Designing a minibinder against a Rahnella glycosyltransferase

Our target is a glycosyltransferase family 4 protein from Rahnella, and the sequence may cover just one of its domains. The site is the edge of a beta sheet, together with the helices on either side.

Target sequence: MKVLHAAETIKGGVATVIDSLARYQIESSKISEIKIIAPEQDKSELSEVISPNIVTFSRNKRGVAGLYAFAKCFHHQVKTFKPDVIHLHSTFAGFVGRLIIVFFFCGKNTR

We start from this 74-residue minibinder: EDFLFVETFGDDNDLYGETNNEEAAREYLVILIESMGIDAEIKTEPVEIDGYRYTLYYAEDDRVRLMIFVRDDN

Folding the sequences together gives this model.
């Protein structure tokens, strides 16, 4: 199965969780490929061994533009990578990711 | 359309997922249990929320709770 991890910000506990899961998953026989969406400025919070799996977006000083950059990257990766699992690691990423999926799946009754 | 969604609530200790793909739910839950070092078995439970039926797949210890709701879309 393919896993897409996504976070709008990677600090502290979020970084630890993503790093631990990703390092395990790249060696799992059950996982064919992973990608990790993260801000370019936060990429250094993750281990070098998973660096080839990281897809970055630019987060600027205006919060709204950062949200747009994340949403654009997330939408593109869902469309091109076609993950089986979408794992959203931050409250903000969870909110935006859910909105994007509702847009893709218009007419579905989801929570 | 068969995505398994997993997201964190609160302080990153509780994980919530939702899908119509039972096999993906079960397999990813095993992976999460192994990678996070959770000493628990996967349990299942029927759940009804606002007239919609689900099978809840879950595992928990004193630190974290993993919950994946599989829709019974019949």
């Amino acid at each position: 199965m393919k896993v897409l991890h996504a976070a709008e910000t990677i600090k502290g506990g979020v970084a630890t969780v993503i790093d631990s899961l990703a390092r395990y998953q790249i060696e799992s026989s059950k996982i064919s490929e992973i990608k990790i969406i993260a801000p370019e400025q936060d990429k250094s919070e993750l281990s070098e061994v998973i660096s080839p799996n990281i897809v970055t977006f630019s987060r600027n000083k205006r919060g709204v533009a950062g949200l747009y950059a994340f949403a654009k990257c997330f939408h593109h990766q869902v469309k091109t990578f076609k993950p089986d699992v979408i794992h959203l690691h931050s409250t903000f990423a969870g909110f935006v990711g859910r909105l994007i999926i509702v847009f893709f799946f218009c007419g579905k009754n989801t929570r | 359309e068969d995505f398994l969604f997993v997201e964190t609530f609160g302080d990153d200790n509780d994980l919530y997922g939702e899908t119509n793909n039972e096999e993906a739910a079960r397999e990813y839950l095993v992976i999460l249990i192994e990678s996070m070092g959770i000493d628990a078995e996967i349990k299942t439970e029927p759940v009804e929320i606002d007239g919609y039926r689900y099978t809840l797949y879950y595992a928990e210890d004193d630190r974290v709770r993993l919950m994946i709701f599989v829709r019974d879309d019949n």

Every structure here is predicted, and every effect comes from a calculated assessment of the interface, with nothing measured experimentally.

Let's get our bearings. The binder's first strand lies alongside the target's sheet, with Leu4, Val6 and Thr8 making backbone hydrogen bonds to target Asp84, Ile86 and Leu88. On one side, binder Phe3 and Phe5 meet a hydrophobic patch around target Ile86 and Ile101, and binder Glu7 forms a salt bridge with target Arg98. On the other, the binder's first helix sets Tyr28 against the sheet, and Ile31, Glu34 and Ser35 against target Tyr24. Each variant is made from the best design so far and compared with it.

1. We begin with F5W and Y28K, and predicted binding is sharply reduced. Binder Phe5 normally rests on target Ile86 and Ile101, while binder Tyr28 covers target Met1, Val3, Val85 and His87 and hydrogen bonds to Gln25 and His87. The variant cannot be placed reliably on the target. Tryptophan may be too bulky, or lysine a poor match for a largely nonpolar surface. We keep the starting design.

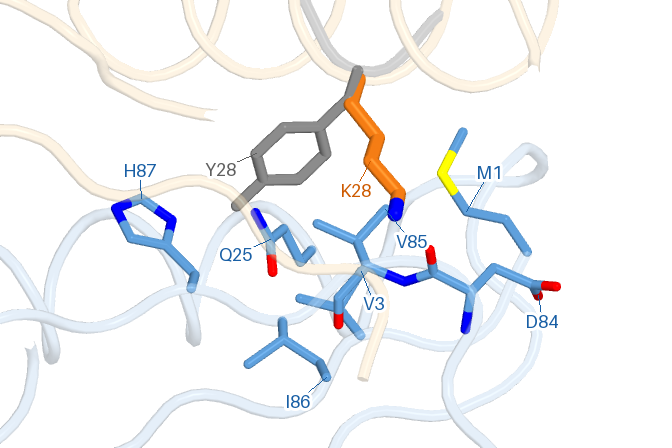
Y28K, laid onto the earlier pose near target Met1, Val3, Gln25, Val85 and His87, with the old side chain gray, the new one orange and target residues blue. Only one of the repeated predictions is pictured each time, with dashes for its possible hydrogen bonds; the discussion ignores those that don't recur across predictions.

2. Next come D2L and L4Y, which the calculation disfavors. Binder Asp2 only grazes target Asp84, whereas Leu2 reaches target Val78 and Phe105. The binder shifts, and its Tyr4 lands on target Ile86 and Ile101 without the backbone hydrogen bonds of Leu4. The new hydrophobic contacts apparently do not make up for the disturbed strand pairing.

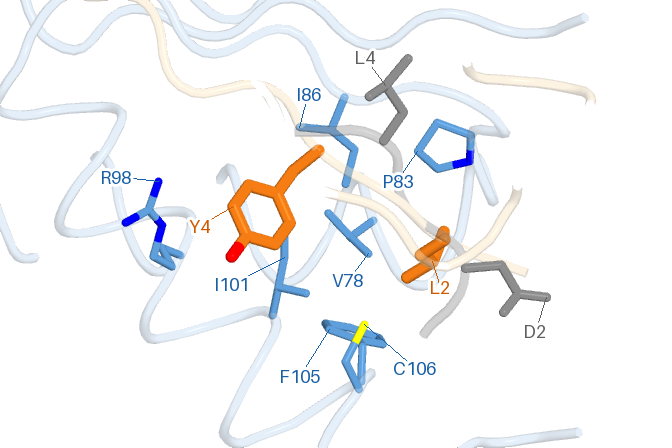
L4Y and D2L near target Val78, Ile86, Ile101 and Phe105, with the old binder laid onto the new pose.

3. With E7I and Y28Q, predicted binding is greatly reduced. Isoleucine cannot form the salt bridge to target Arg98, and glutamine lacks the ring that lies across target Met1, Val3 and Val85. No dependable pose emerges. Both variants that replace binder Tyr28 have now lost heavily, which hints that the ring matters, though each carries another edit.

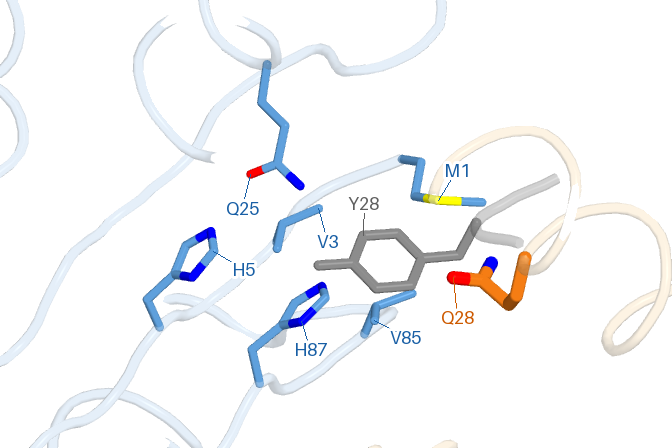
Y28Q with target Met1, Val3, His5, Gln25, Val85 and His87.

4. E7V with Y52A leaves predicted binding essentially unchanged. Binder Val7 trades the salt bridge for packing on target Leu88 and Gly94, and binder position 52 has no lasting contact either way. Meanwhile, binder Glu18 takes over the pairing with target Arg98, and binder Phe9 meets target Thr91. These replacements may offset the loss, but a tie is not carried forward.

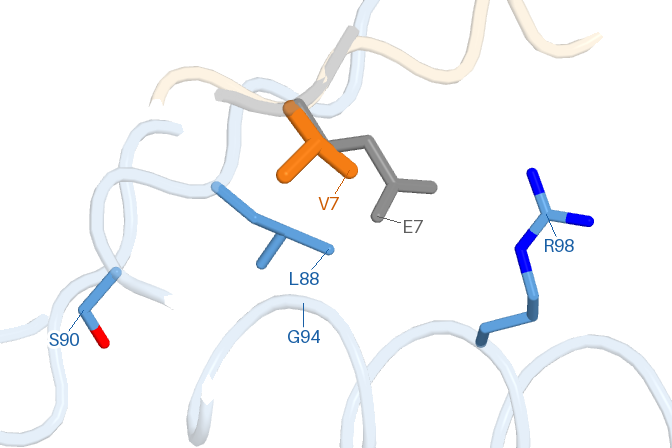
E7V beside target Leu88, Ser90, Gly94 and Arg98.

5. Now take L4I and Y52R: predicted binding is reduced. Like the leucine, binder Ile4 bonds to the backbone of target Asp84 and Ile86 and touches Val85. Binder Arg52, however, brings a positive charge close to target Arg111. Repulsion is a plausible cause, although the altered side-chain shape at position 4 could contribute.

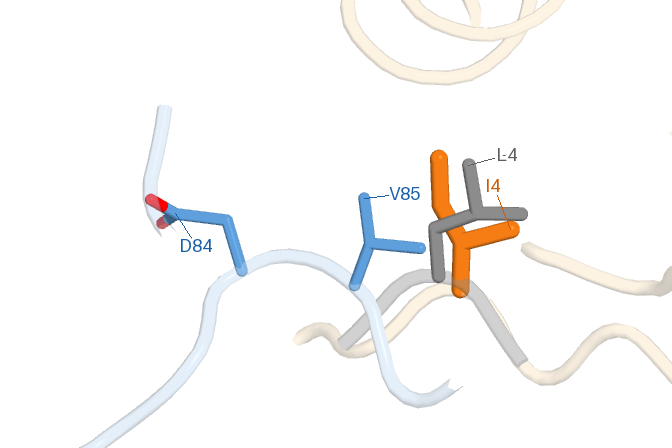
L4I next to target Asp84 and Val85.

6. The pair L4A and E34D is strongly disfavored by the calculation. Both edits shorten a binder side chain at the interface: Leu4 leans on target Val85, and Glu34 packs and hydrogen bonds with target Tyr24. Lost reach is a reasonable guess, but the new pose is too uncertain to show what survives.

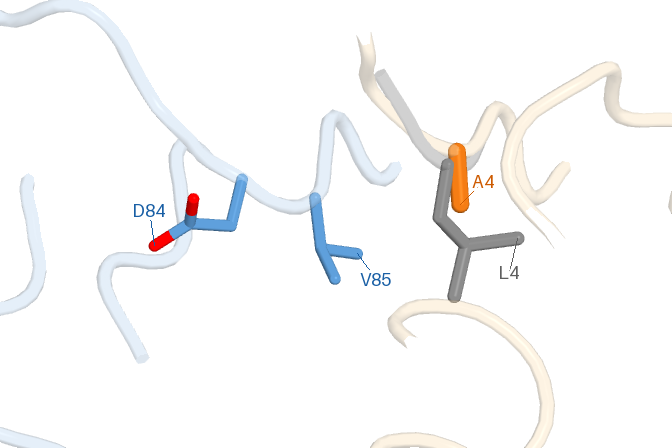
L4A next to target Asp84 and Val85.

7. E1V together with L4M reduces predicted binding. Binder Glu1 only brushes target Phe105, while Val1 settles against target Cys106. Binder Met4 keeps the leucine's backbone bonds and its contact with target Val85. Here the contacts do not explain the loss.

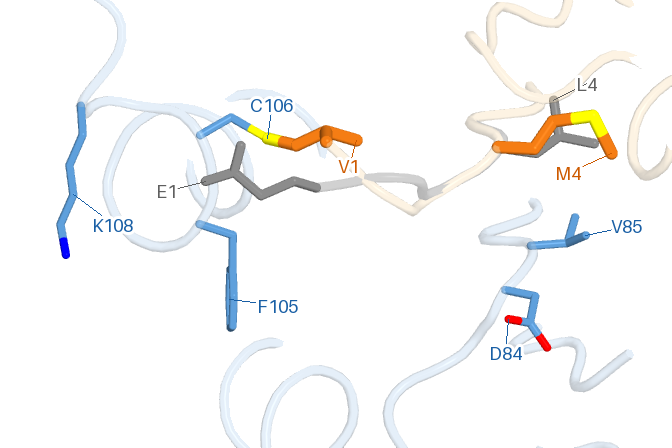
L4M and E1V with target Asp84, Val85, Phe105 and Cys106.

8. For V6A and L32P, predicted binding is reduced. Binder Ala6 still pairs with the target strand and touches its His87, and binder Pro32 still meets target Leu21. The cost may lie within the binder, since alanine favors strands less than valine does and proline interrupts a helix's hydrogen bonding. The starting design remains our reference.

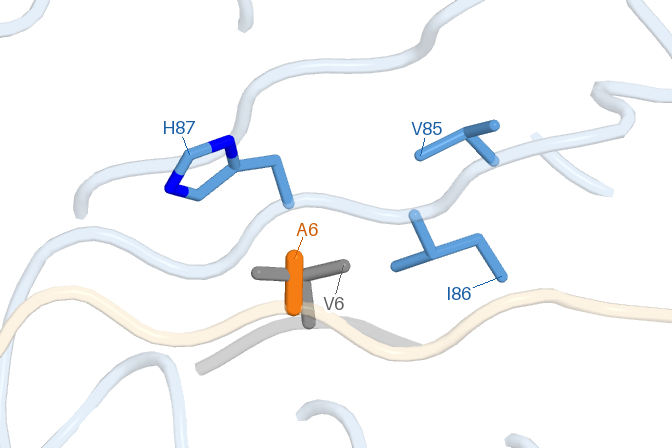
V6A alongside target Val85, Ile86 and His87.

9. We turn to G10D and S35G, and predicted binding is improved. In a binder loop, Asp10 touches target Ser90, where glycine had no stable partner. Binder Gly35 gives up most of the serine's contact with target Tyr24, while its neighbor Met36 comes to rest on target Leu21. Removing a side chain may let the helix settle differently, or the loop contact may be what helps. Both edits go forward in the best design so far.

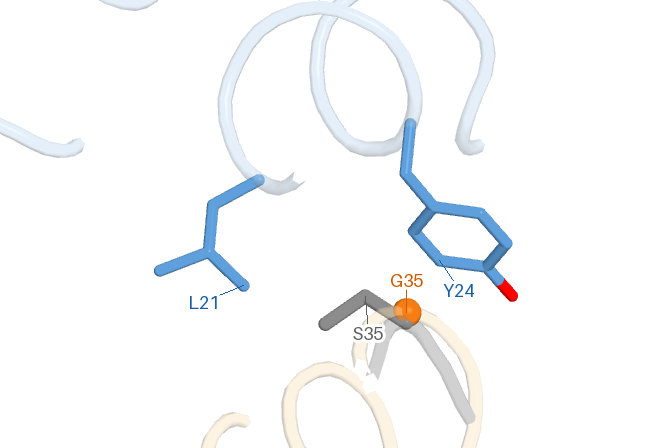
S35G near target Leu21 and Tyr24.

10. On that background, D12G and I31V are favored by the calculation. Binder Val31 keeps the isoleucine's contacts with target Tyr24, Gln25, Lys30 and Ile31. Binder Gly12 just grazes target Val17, where aspartate had no lasting contact. But notice what happens elsewhere: binder Thr8 gains hydrogen bonds to target His87 and His89, and binder Phe3 picks up target Ile101, a contact also seen at the start. Perhaps a more flexible loop or a smaller helix residue lets the strand seat better. This becomes the best design so far.

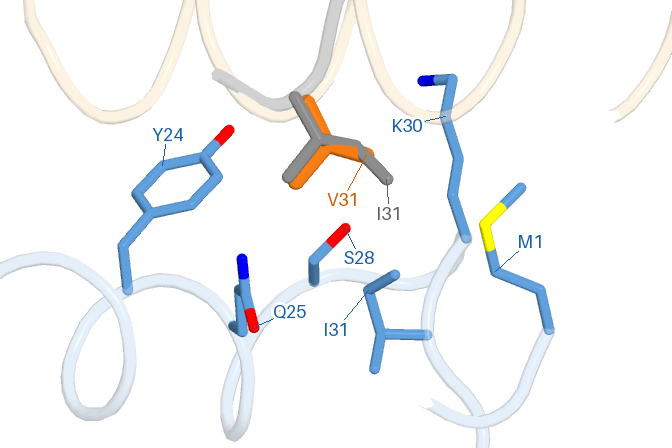
I31V among target Tyr24, Gln25, Ser28, Lys30 and Ile31.

11. With V6N and E34Y, predicted binding is steeply reduced. Binder Val6 sits in the middle of the paired strand against target His87, and binder Glu34 hydrogen bonds to target Tyr24. The variant has no trustworthy placement. Asparagine is polar and a poor strand former, and tyrosine may crowd target Tyr24, so either could be responsible.

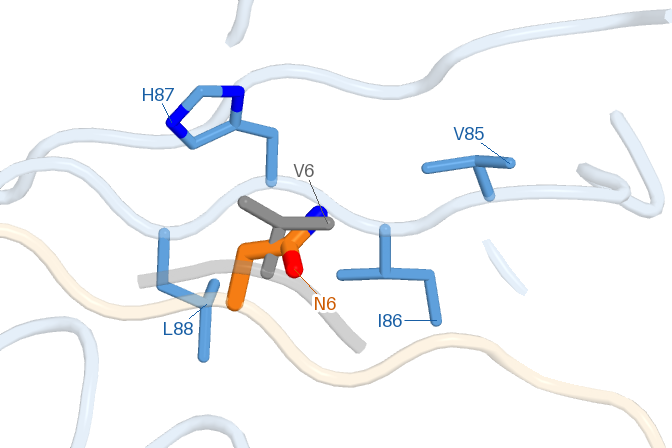
V6N alongside target Val85, Ile86, His87 and Leu88.

12. The calculation disfavors the next pair, F3I and E7D. Binder Phe3 spans target Val78, Pro83, Ile86 and Ile101, but isoleucine reaches only Ile86. Binder Asp7 holds the salt bridge to target Arg98 while letting go of Leu88, and binder Thr8 loses its hydrogen bond to target His89. Thinner packing along the strand is a likely explanation.

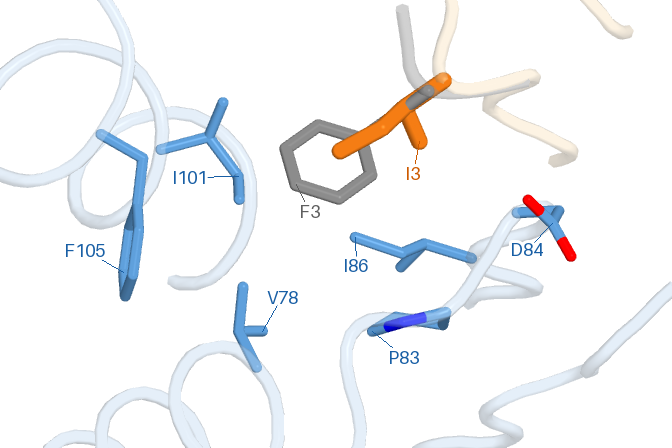
F3I with target Val78, Pro83, Ile86, Ile101 and Phe105.

13. Combine F3I with Y28K, and predicted binding is greatly reduced. This removes the binder's aromatic rings from both the patch around target Val78 and the surface around target Val3 and Val85, and no convincing pose remains. The loss is larger than with F3I and E7D, which again suggests that binder Tyr28 matters.

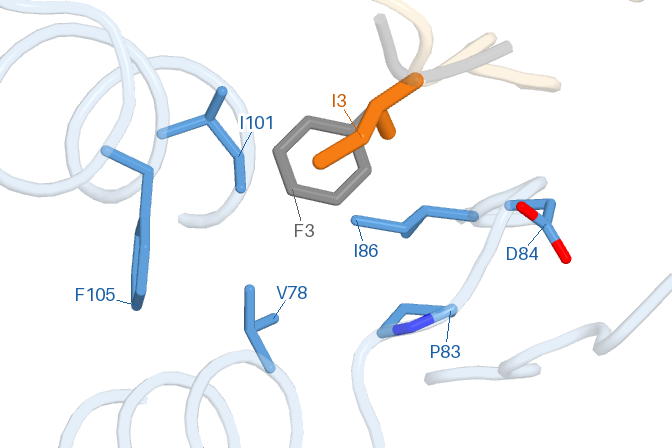
F3I near target Val78, Pro83, Asp84, Ile86 and Ile101.

14. E7D and L15I leave predicted binding about the same. Binder Asp7 keeps the bridge to target Arg98 without the packing on Leu88, and binder position 15 only skims target His87 with either side chain. Binder Phe5 gains a contact with target Arg98. We keep neither edit, but since aspartate is tolerated here, F3I looks like the costlier edit in variant 12.

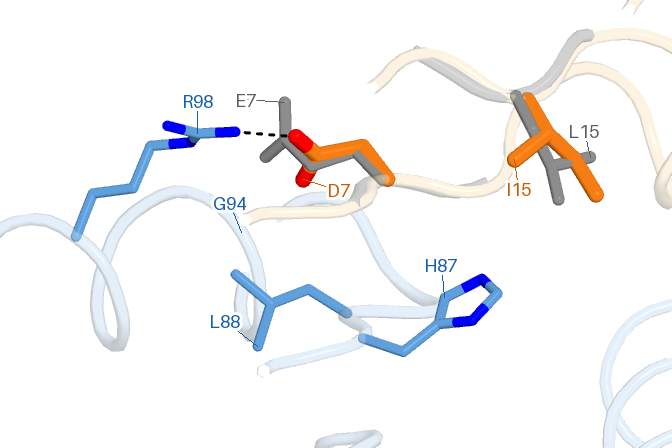
E7D and L15I with target His87, Leu88, Gly94 and Arg98.

15. For I38V with V47A, predicted binding is effectively unchanged. Neither binder position has a persistent target contact, before or after. Elsewhere, gains such as a backbone bond from binder Thr8 to target Ser90 come with losses such as binder Val30's contact with target Lys30. These shifts seem to balance, and the edits are set aside.

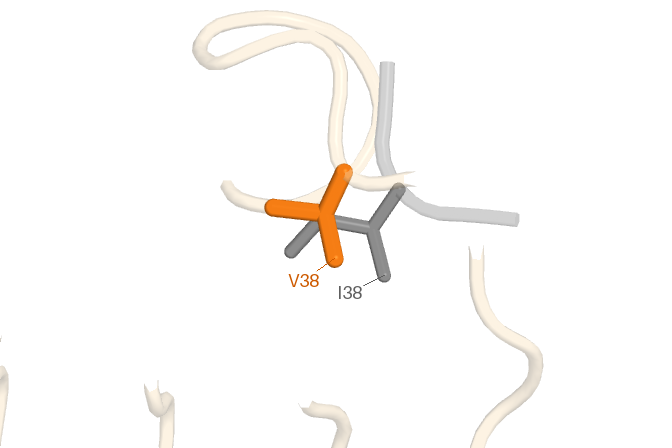
I38V, with no target residue close enough to be drawn.

16. F5I and E7D make no appreciable difference to predicted binding. Binder Ile5 keeps target Ile101 and exchanges Ile86 for Leu88, while binder Asp7 retains both target Leu88 and Arg98. Among other shifts, binder Leu32 gains target Leu21 and binder Phe3 loses target Pro83. Position 5 seems able to manage without a ring, but the best design so far stands.

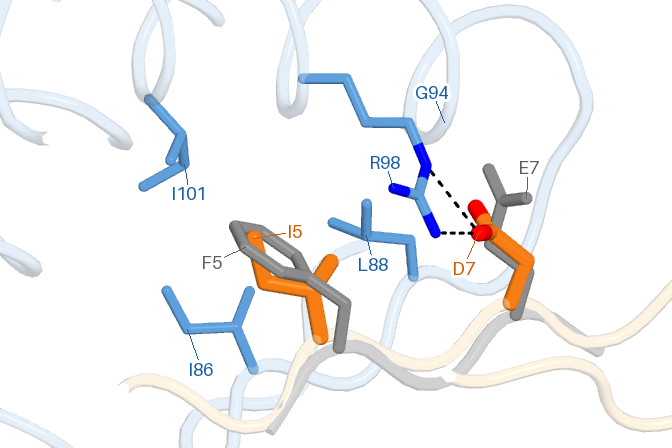
F5I and E7D with target Ile86, Leu88, Arg98 and Ile101.

17. With V6F and T8V, predicted binding is sharply reduced. Both binder positions keep their backbone bonds, and Phe6 still touches target His87. Val8 resembles threonine in shape but has no hydroxyl, so the hydrogen bonds to target His87 and His89 disappear. Binder Glu7 and Val30 also lose their packing on target Leu88 and Lys30, respectively. The missing hydroxyl, the added bulk or both may account for the drop, and neither edit is kept.

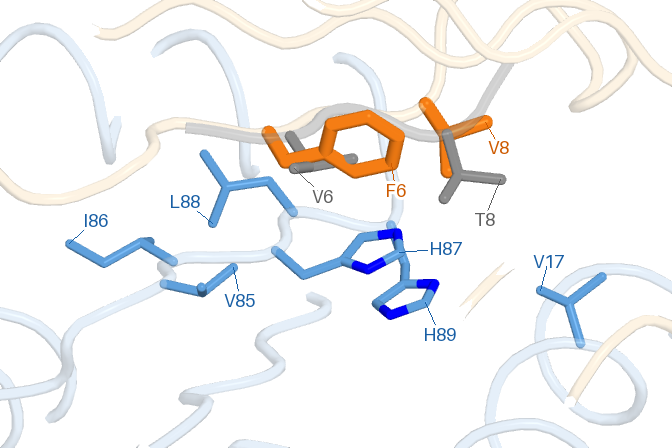
T8V and V6F with target Val17, Val85, His87, Leu88 and His89.

The best design overall is variant 10, carrying G10D, D12G, I31V and S35G. Its predicted binding is greatly improved over the start, and its interface is modelled with confidence.

Final sequence: EDFLFVETFDDGNDLYGETNNEEAAREYLVVLIEGMGIDAEIKTEPVEIDGYRYTLYYAEDDRVRLMIFVRDDN

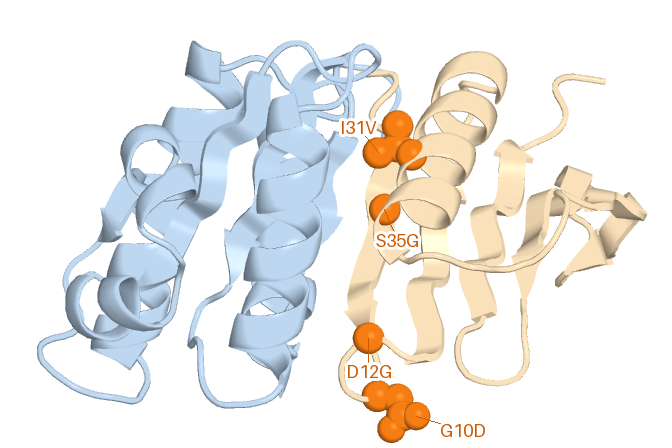
The final complex, with the target pale blue, the binder pale orange and the side chains that differ from the start as orange spheres.

So what does this target want? The predictions favor a binder strand that pairs with target Asp84 through Leu88, carrying leucine at position 4, a compact valine at 6, and a threonine at 8 whose hydroxyl reaches the target's histidines. The patch around target Ile86 and Ile101 appears to prefer an aromatic binder Phe3, while accepting phenylalanine or isoleucine at position 5. Target Arg98 finds an acidic partner in either glutamate or aspartate at binder position 7, and binder Glu18 can stand in.

On the binder's helix, the predictions favor keeping Tyr28, which offers both a ring and a hydroxyl, and Glu34 against target Tyr24, with hydrophobic Val31 and Met36 nearby. The gains come from smaller side chains at binder positions 31 and 35 together with loop edits at 10 and 12, and we cannot divide the credit.

Since every variant pairs two edits, the warnings are also inferences. The predictions argue against removing the rings at binder positions 3 and 28, disturbing the strand at 4, 6 and 8, putting proline in the helix, or placing a positive charge beside target Arg111.